Target: Asp23/Gls24 family envelope stress response protein, from Micromonospora

Target sequence: MTGTLPRRATAPATRSEERIAGLAEEAARRDPAVSDPVATVRVDGVAVRVDLDLVVAHGAPLAAVAEAVRRRVAARVGAHTGLTVEAVTVTVVGLRLPGEPAGLRAGRGGPARETT

Starting binder sequence: PSWFEKKLAEFDRILQPYIYIAEKFGLKLRVTFTFEKNSESALVRLIDEKTGEEFSKLIKFVRPNN

A model of the two together, with the target as the first chain:
């Protein structure tokens, strides 16, 4: 009988975790300081843990942004799933330079390298 | 501002020198915020991608209720 722990060989709730991750990413993207959110979600019994990687606008208050994102994500995931959001971990993996839209980085490498 | 908002401002104040150092020396910055039931923490990592050397610092606030 496998009713207690289906994760031993596979991760059977990955579709639900992917859907919850999409909700978390959408919630994070609503903050104007946030770019490129990527969420990983794990459901464990009645608890949900969310790990978010995101890029934050340079000059934004990182902790305040992270908390606003955490609060919004916890509310959205909790409301959608009815599960207890046990933790939301937010990792700032980069800072977005002023005026640097997504997608520019690959196309600008052709000129002389950095001049600063 | 609430006690919690003051804590967030304190995190941000502590992080400013690390952000400055990362920019000045071309280091990769990663900051992991963990907001759990009884604690709030930030793990700051400064990574020199040229050498692979890494500095890390844990900044943690524990609520009195442990």
């Amino acid at each position: 009988m496998t009713g207690t722990l289906p994760r031993r060989a596979t991760a059977p709730a990955t579709r639900s975790e992917e859907r919850i991750a999409g909700l978390a990413e959408e919630a994070a993207r609503r903050d104007p300081a946030v770019s490129d959110p990527v969420a990983t979600v794990r459901v464990d019994g009645v608890a949900v843990r969310v790990d978010l990687d995101l890029v934050v606008a340079h000059g934004a208050p990182l902790a305040a942004v992270a908390e606003a994102v955490r609060r919004r994500v916890a509310a959205r995931v909790g409301a959608h799933t009815g599960l207890t959001v046990e933790a939301v971990t937010v990792t700032v993996v980069g800072l977005r330079l002023p005026g640097e839209p997504a997608g520019l980085r690959a196309g600008r490498g052709g000129p002389a390298r950095e001049t600063t | 501002p609430s006690w919690f908002e003051k804590k967030l401002a304190e995190f941000d104040r502590i992080l400013q020198p690390y952000i400055y150092i990362a920019e000045k020396f071309g280091l990769k910055l990663r900051v992991t915020f963990t907001f759990e039931k009884n604690s709030e923490s930030a793990l700051v990592r400064l990574i020199d991608e040229k050498t692979g050397e890494e500095f890390s610092k844990l900044i943690k606030f524990v609520r009195p209720n442990n």

Every structure and outcome below is a model's prediction, and none has been measured in a laboratory.

## Candidate 1

What happens when the starting binder has alanine in place of Leu8 and aspartate in place of Thr34?

Prediction: Modelled binding is about the same, so the starting design remains the current lead. In the binder's first helix, Leu8 rests against target Ala63 and Glu67, whereas alanine meets Ala63 and Ala64. In the binder's first strand, Thr34 only grazes target Thr89, and aspartate makes no lasting contact.

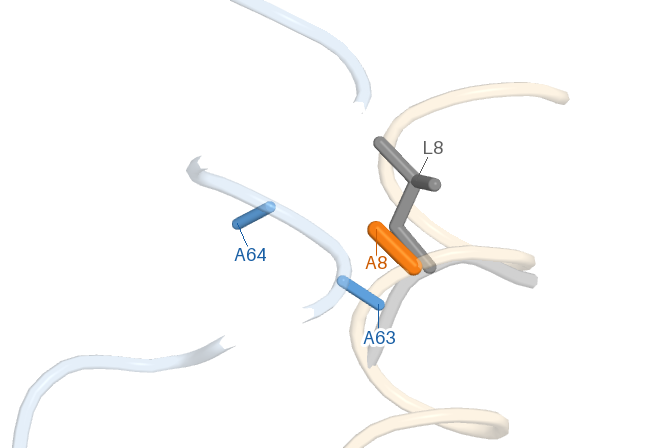
Alanine in place of binder Leu8 near target Ala63 and Ala64, with the old binder laid onto the new pose, the old side chain gray, the new one orange and target residues blue. Each close-up shows one of several predicted models, with close polar atoms joined by dashes; the description keeps to bonds found in a majority of the models.

## Candidate 2

How does the binder fare with tyrosine in place of Phe33?

Prediction: It is less likely to bind, by the model. Either ring lies against target Leu62, Ala63, Ala66 and Val92, and the backbone hydrogen bond to target Val90 persists. The contacts do not explain the decline, though a hydroxyl may be costly to bury among these nonpolar residues.

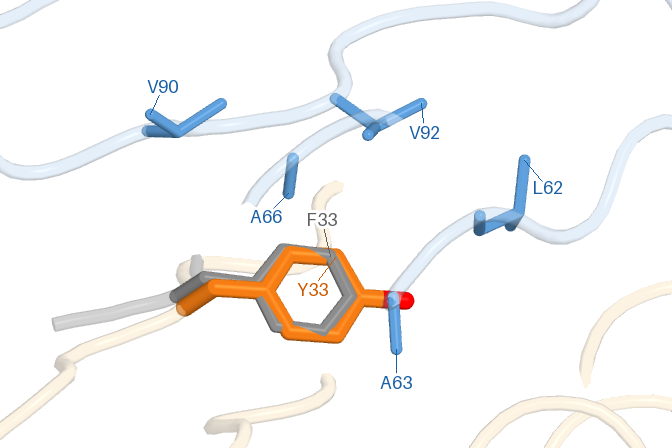
Tyrosine in place of binder Phe33, with target Leu62, Ala63, Ala66, Val90 and Val92.

## Candidate 3

What does alanine in place of binder Leu8 do on its own?

Prediction: The change is expected to help, and this candidate becomes the current lead. Position 8 again trades target Glu67 for Ala64. Binder Ser2 gains a hydrogen bond to target Glu67, binder Phe4 reaches target Ala63, and binder Glu5 forms a salt bridge with target Arg71, although binder Phe11 and Phe33 lose some packing. The helix may be settling differently against the target. By comparison, the aspartate in candidate 1 appears to cancel this benefit.

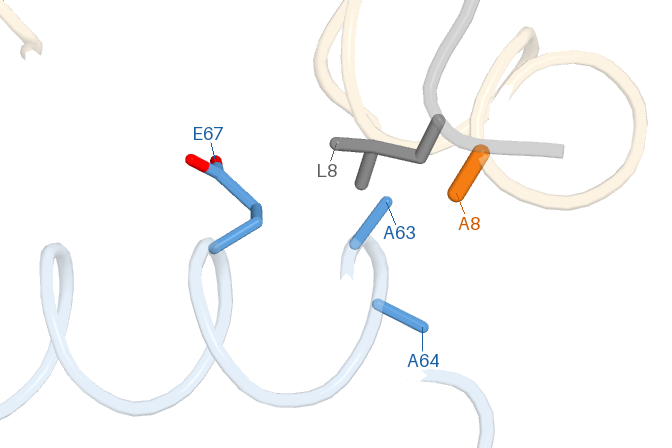
Alanine in place of binder Leu8, with target Ala63, Ala64 and Glu67.

## Candidate 4

What follows from tyrosine in place of Val31, histidine in place of Thr32 and aspartate in place of Glu36, all in the binder's first strand?

Prediction: Together they are predicted to be severely damaging. In the current lead, these positions supply a backbone hydrogen bond to target Val92, a hydrogen bond to target Thr91 and a salt bridge to target Arg49, respectively. The model cannot place the altered binder reliably, so its contacts are unknown and no single change can be blamed.

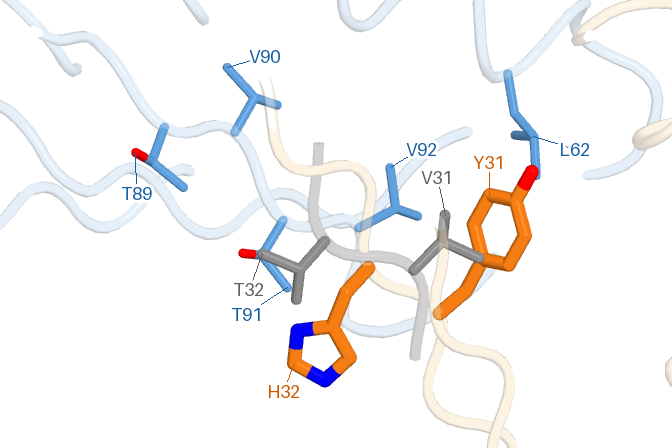
Tyrosine in place of binder Val31 and histidine in place of Thr32, with target Leu62 and Thr89 through Val92.

## Candidate 5

How does the binder respond to isoleucine in place of Phe11, isoleucine in place of Arg30 and phenylalanine in place of Thr34?

Prediction: It is more likely to bind, by the model, and all three changes enter the current lead. Ile11 sits against target Ala63 and Phe34 against target Thr89, where their predecessors make only glancing contact. Position 30 stays at the fringe of the interface, while binder Phe35 gains contact with target Val90. Closer packing may account for the gain, but the changes' shares cannot be separated.

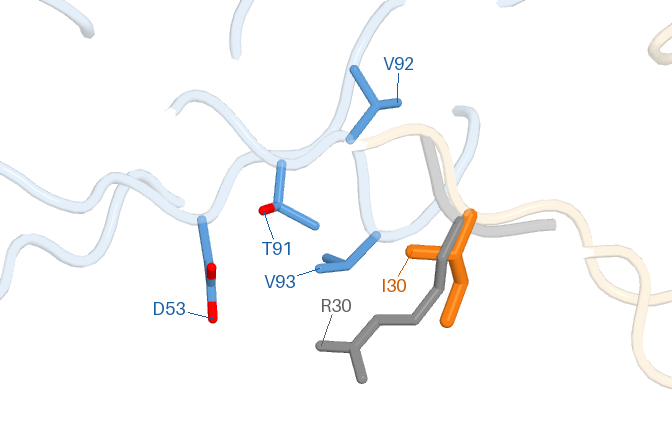
Isoleucine in place of binder Arg30, with target Asp53, Thr91, Val92 and Val93.

## Candidate 6

What if the binder carries tyrosine in place of Phe33 and glutamate in place of Phe34?

Prediction: The pair is expected to hurt badly. Tyr33 keeps the phenylalanine's contacts and adds a hydrogen bond to the backbone of target Ala63, while Glu34 gives up the packing against target Thr89. Both may contribute, since tyrosine is unfavorable alone and an acid at position 34 also appears costly in candidate 1.

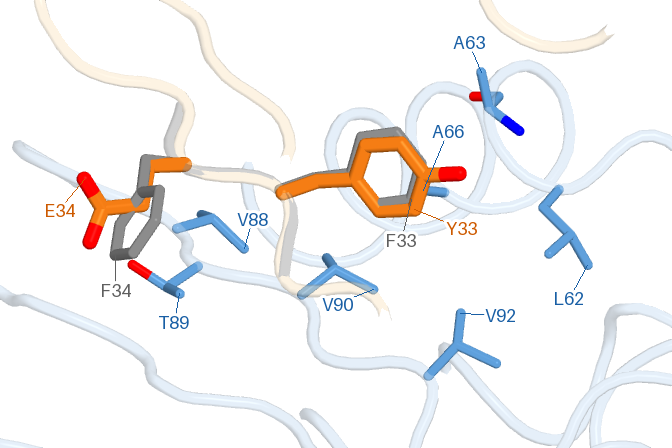
Tyrosine in place of binder Phe33 and glutamate in place of Phe34, with target residues including Leu62, Ala63, Ala66 and Thr89.

## Candidate 7

What is the effect of isoleucine in place of binder Phe35?

Prediction: Binding is predicted to be much weaker. The phenylalanine spans the target's helix, at Ala66, Glu67 and Arg70, and its strand, at Val88 and Val90. Isoleucine retains only Glu67 and Arg70 and loses the backbone hydrogen bond to Val88. The salt bridge from binder Glu36 to target Arg49 also disappears. A shorter, branched side chain probably cannot fill the space the ring occupies.

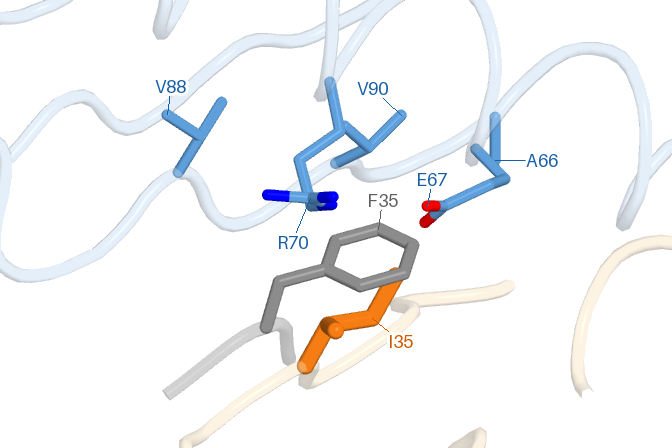
Isoleucine in place of binder Phe35, with target Ala66, Glu67, Arg70, Val88 and Val90.

## Candidate 8

How does a binder with valine in place of Ile11 and methionine in place of Phe35 compare with the current lead?

Prediction: By the model, it is far less likely to bind. Val11 still meets target Ala63. Met35 keeps target Ala66, Arg70 and the backbone bond to Val88, but no longer packs against Glu67, Val88 or Val90. The missing ring is the likelier cause, given candidate 7, although this pair does not isolate it.

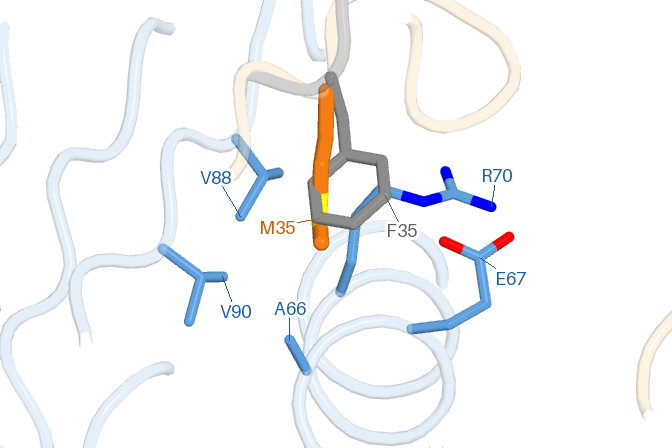
Methionine in place of binder Phe35, with target Ala66, Glu67, Arg70, Val88 and Val90.

## Candidate 9

What comes of valine in place of Asp12, in the binder's first helix?

Prediction: This change is predicted to be highly damaging. Asp12 lies against target Pro61 and Ala63 and hydrogen bonds to the backbone of Leu62, Ala63 and Ala64. Valine merely brushes Pro61. A target helix begins here, and a helix's first turn has free backbone NH groups, so the aspartate probably caps it in a way no hydrocarbon can.

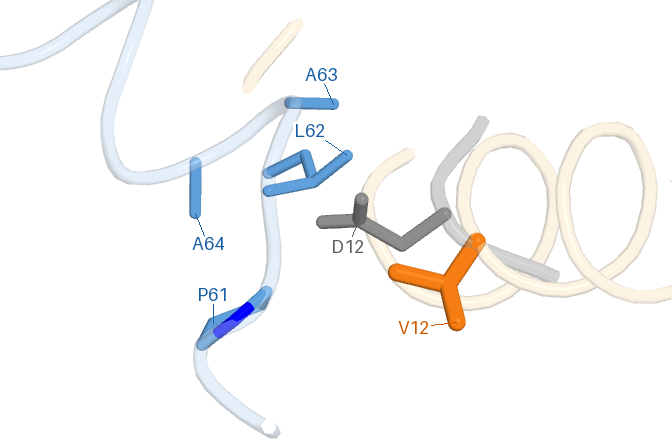
Valine in place of binder Asp12, with target Pro61 through Ala64.

## Candidate 10

What happens with tyrosine in place of binder Ala8?

Prediction: Tyrosine is predicted to be tolerated, with no clear gain, so the current lead keeps alanine. The ring exchanges alanine's contact with target Ala64 for Ala63 and Glu67 and hydrogen bonds to the latter, while binder Phe4 loses its contact with that glutamate. These effects may balance, and small size is evidently not required here.

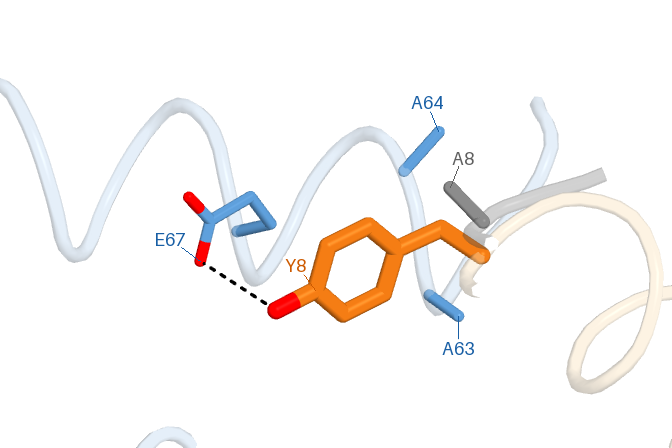
Tyrosine in place of binder Ala8 near target Ala63, Ala64 and Glu67, with the old binder laid onto the new pose.

## Candidate 11

How does the binder do with phenylalanine in place of Asp12 and leucine in place of Val31?

Prediction: Its predicted binding is far weaker. Phe12 rests on target Pro61 and Leu62 but makes none of the aspartate's hydrogen bonds. Leu31 preserves the backbone bond to target Val92 and adds contact with Leu62. The new nonpolar contacts seem unable to make up for the lost cap.

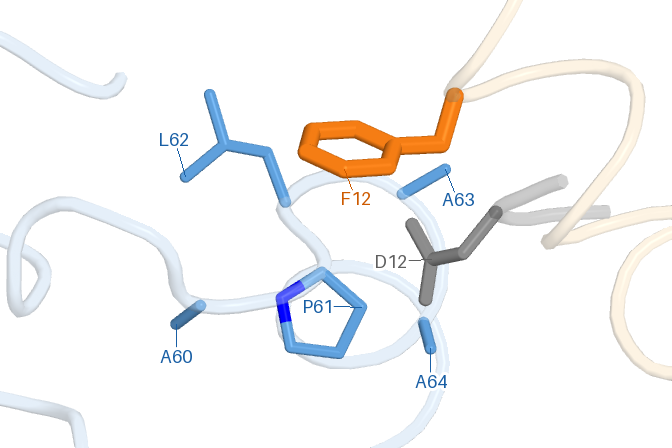
Phenylalanine in place of binder Asp12, with target Ala60 through Ala64.

## Candidate 12

What do methionine in place of Asp12 and asparagine in place of Phe33 do to the binder?

Prediction: They are expected to hurt greatly. Met12 touches target Pro61, Leu62 and Ala63 without the capping bonds. Asn33 leaves target Leu62 and Ala63, keeps Ala66, and adds packing and a further hydrogen bond at Val90. The binder also shifts on the target. Losing Asp12 could be enough to explain the result, so the asparagine's own effect remains open.

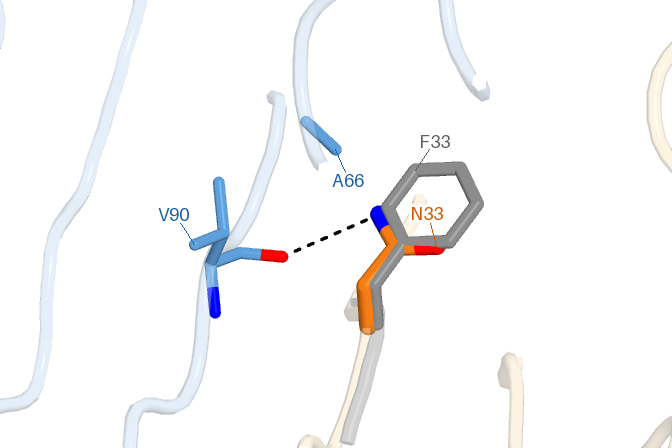
Asparagine in place of binder Phe33 near target Ala66 and Val90, with the old binder laid onto the new pose.

## Candidate 13

What if the binder has isoleucine in place of Val31, aspartate in place of Glu36 and arginine in place of Leu58?

Prediction: This candidate is less likely to bind, by the model. Ile31 maintains the backbone bond to target Val92, and position 58 has no stable contact with the target before or after. Asp36 loses the salt bridge to target Arg49 and only skims Glu86 and Ala87. The shorter acid may lack the necessary reach, though the other changes could also matter.

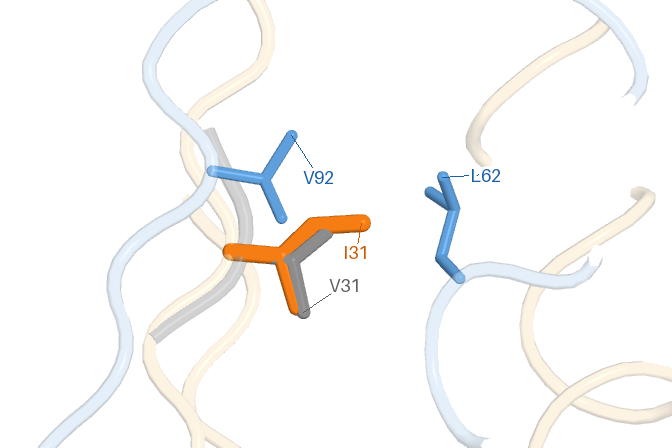
Isoleucine in place of binder Val31, with target Leu62 and Val92.

## Candidate 14

How does lysine in place of binder Asp12 turn out?

Prediction: The charge reversal is predicted to be damaging. Lysine holds none of the aspartate's contacts, and binder Ala8 loses touch with target Ala64. This fits the capping explanation, since a positively charged amine cannot accept hydrogen bonds from backbone NH groups. The contacts do not show why the penalty is smaller than with valine.

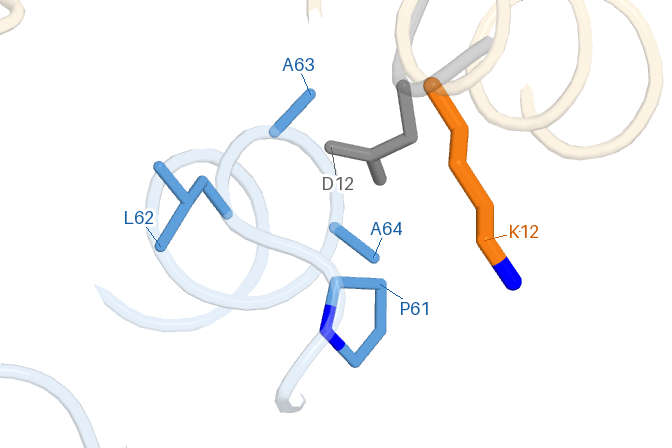
Lysine in place of binder Asp12, with target Pro61 through Ala64.

## Candidate 15

What results from leucine in place of both Ile30 and Phe33 in the binder?

Prediction: Much weaker binding is predicted. Leu30 gains firmer contact with target Val93. Leu33 keeps target Ala63 and the backbone bond to Val90, but loses Leu62 and Ala66. Nearby, binder Phe35 loses its backbone bond to target Val88 and its packing against that strand. The pairing between the strands may be loosening, though neither change is tested alone.

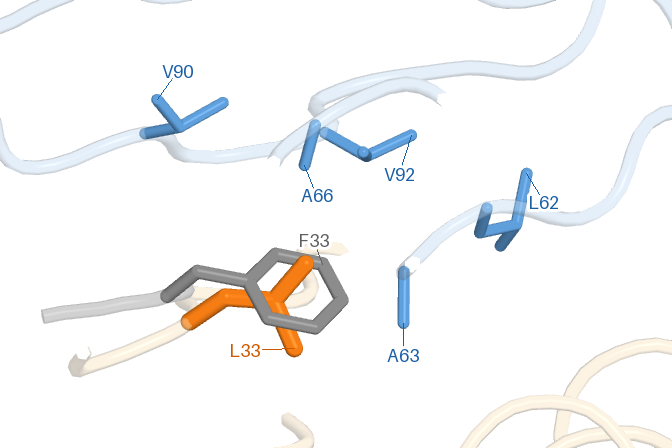
Leucine in place of binder Phe33, with target Leu62, Ala63, Ala66, Val90 and Val92.

## Candidate 16

What does tryptophan in place of binder Thr32 bring?

Prediction: It is expected to hurt severely. Tryptophan still lies against target Thr91 but lacks threonine's hydrogen bond to it. Binder Leu29 and Phe33 gain packing, yet binder Phe35 separates from target Val88, losing the backbone bond, and binder Glu36 loses its salt bridge to target Arg49. The bulky ring plausibly disturbs how the strands line up.

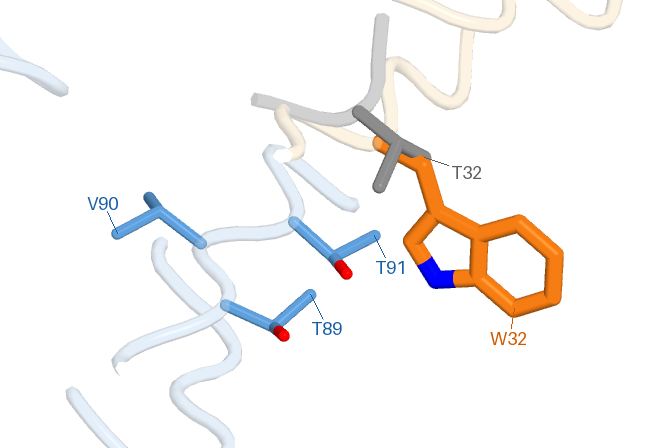
Tryptophan in place of binder Thr32, with target Thr89, Val90 and Thr91.

## Candidate 17

How does the binder fare with asparagine in place of Ser2, valine in place of Leu29 and arginine in place of Ile30?

Prediction: Its predicted binding is weaker. Asn2 drops serine's hydrogen bond to target Glu67, position 29 remains in only light contact with the target, and Arg30 settles against target Val93. The lost bond may matter, but the three effects cannot be told apart.

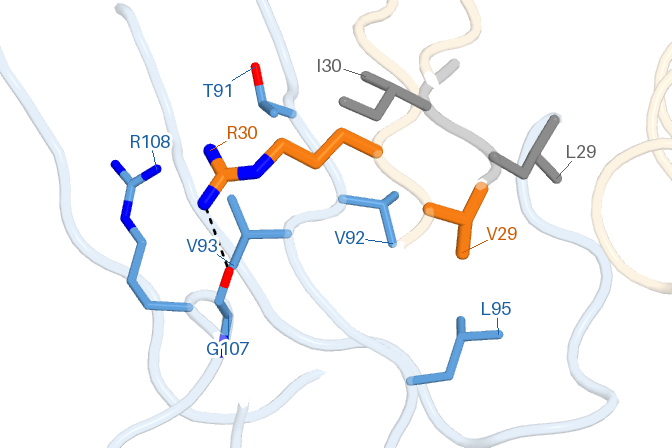
Arginine in place of binder Ile30 and valine in place of Leu29, with target residues including Thr91, Val92, Val93 and Leu95.

## Candidate 18

What happens with asparagine in place of binder Phe33 and threonine in place of Phe34?

Prediction: The pair is predicted to be advantageous and joins the current lead. Asn33 keeps target Ala66 and the backbone bond to Val90 while giving up Leu62 and Ala63, and Thr34 only grazes target Val88 and Thr89. Binder Phe35 also loses its packing against the target's strand. On the binder's helix, however, Phe4 gains target Arg70, and Ala8 moves from target Ala64 to Glu67. The contacts do not clearly explain the gain, and neither change can take sole credit. The result does suggest that losing Asp12 is the main problem in candidate 12.

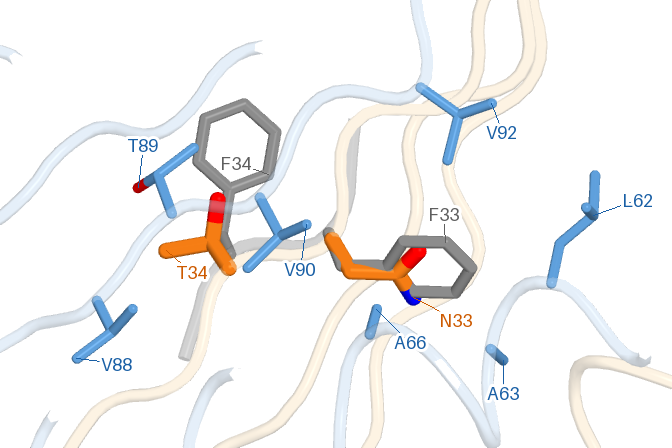
Asparagine in place of binder Phe33 and threonine in place of Phe34, with target residues including Ala66, Val88, Thr89 and Val90.

## What the target wants

Candidate 18 is the best of the series and, by the model, far more likely to bind than the starting design, with a confidently predicted interface. It carries alanine in place of Leu8, isoleucine in place of both Phe11 and Arg30, and asparagine in place of Phe33. Position 34 is back to its starting threonine.

Final binder sequence: PSWFEKKAAEIDRILQPYIYIAEKFGLKLIVTNTFEKNSESALVRLIDEKTGEEFSKLIKFVRPNN

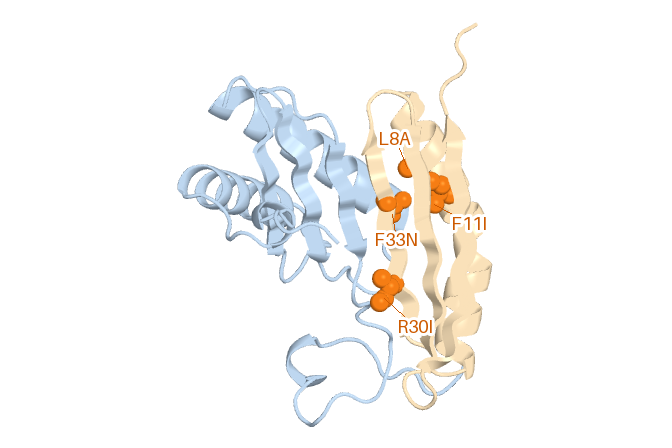
The whole final complex, with the target pale blue, the binder pale orange and side chains that differ from the start as orange spheres.

The predictions favor a binder that lays a helix against the target's helix and pairs a strand with the target's strand. On the binder's helix, the clearest preference is for Asp12, which appears to cap the backbone of target Leu62 through Ala64. Every candidate with a nonpolar or positive residue there fares worse. Binder Phe4, Ile11 and Ile19 add packing, and Glu5 pairs with target Arg71. At binder position 8, alanine is favored over leucine, and tyrosine does about as well as alanine.

Along the strand, binder residues 31, 33 and 35 make backbone hydrogen bonds to target Val92, Val90 and Val88. For the binder's side chains, the predictions favor a phenylalanine ring at 35 against target Ala66, Glu67 and Arg70, a small hydrogen-bonding threonine at 32 beside target Thr91 and, less certainly, a glutamate at 36 long enough to reach target Arg49. Binder position 33 need not be aromatic, since asparagine does well there alongside Thr34.

The predictions disfavor a binder with tyrosine at 33, tryptophan at 32 or isoleucine at 35. Evidence from combined changes also counts against leucine at 33, an acid at 34, methionine at 35 and aspartate at 36. Added contacts alone are a poor guide, as several candidates gain some and still have weaker predicted binding.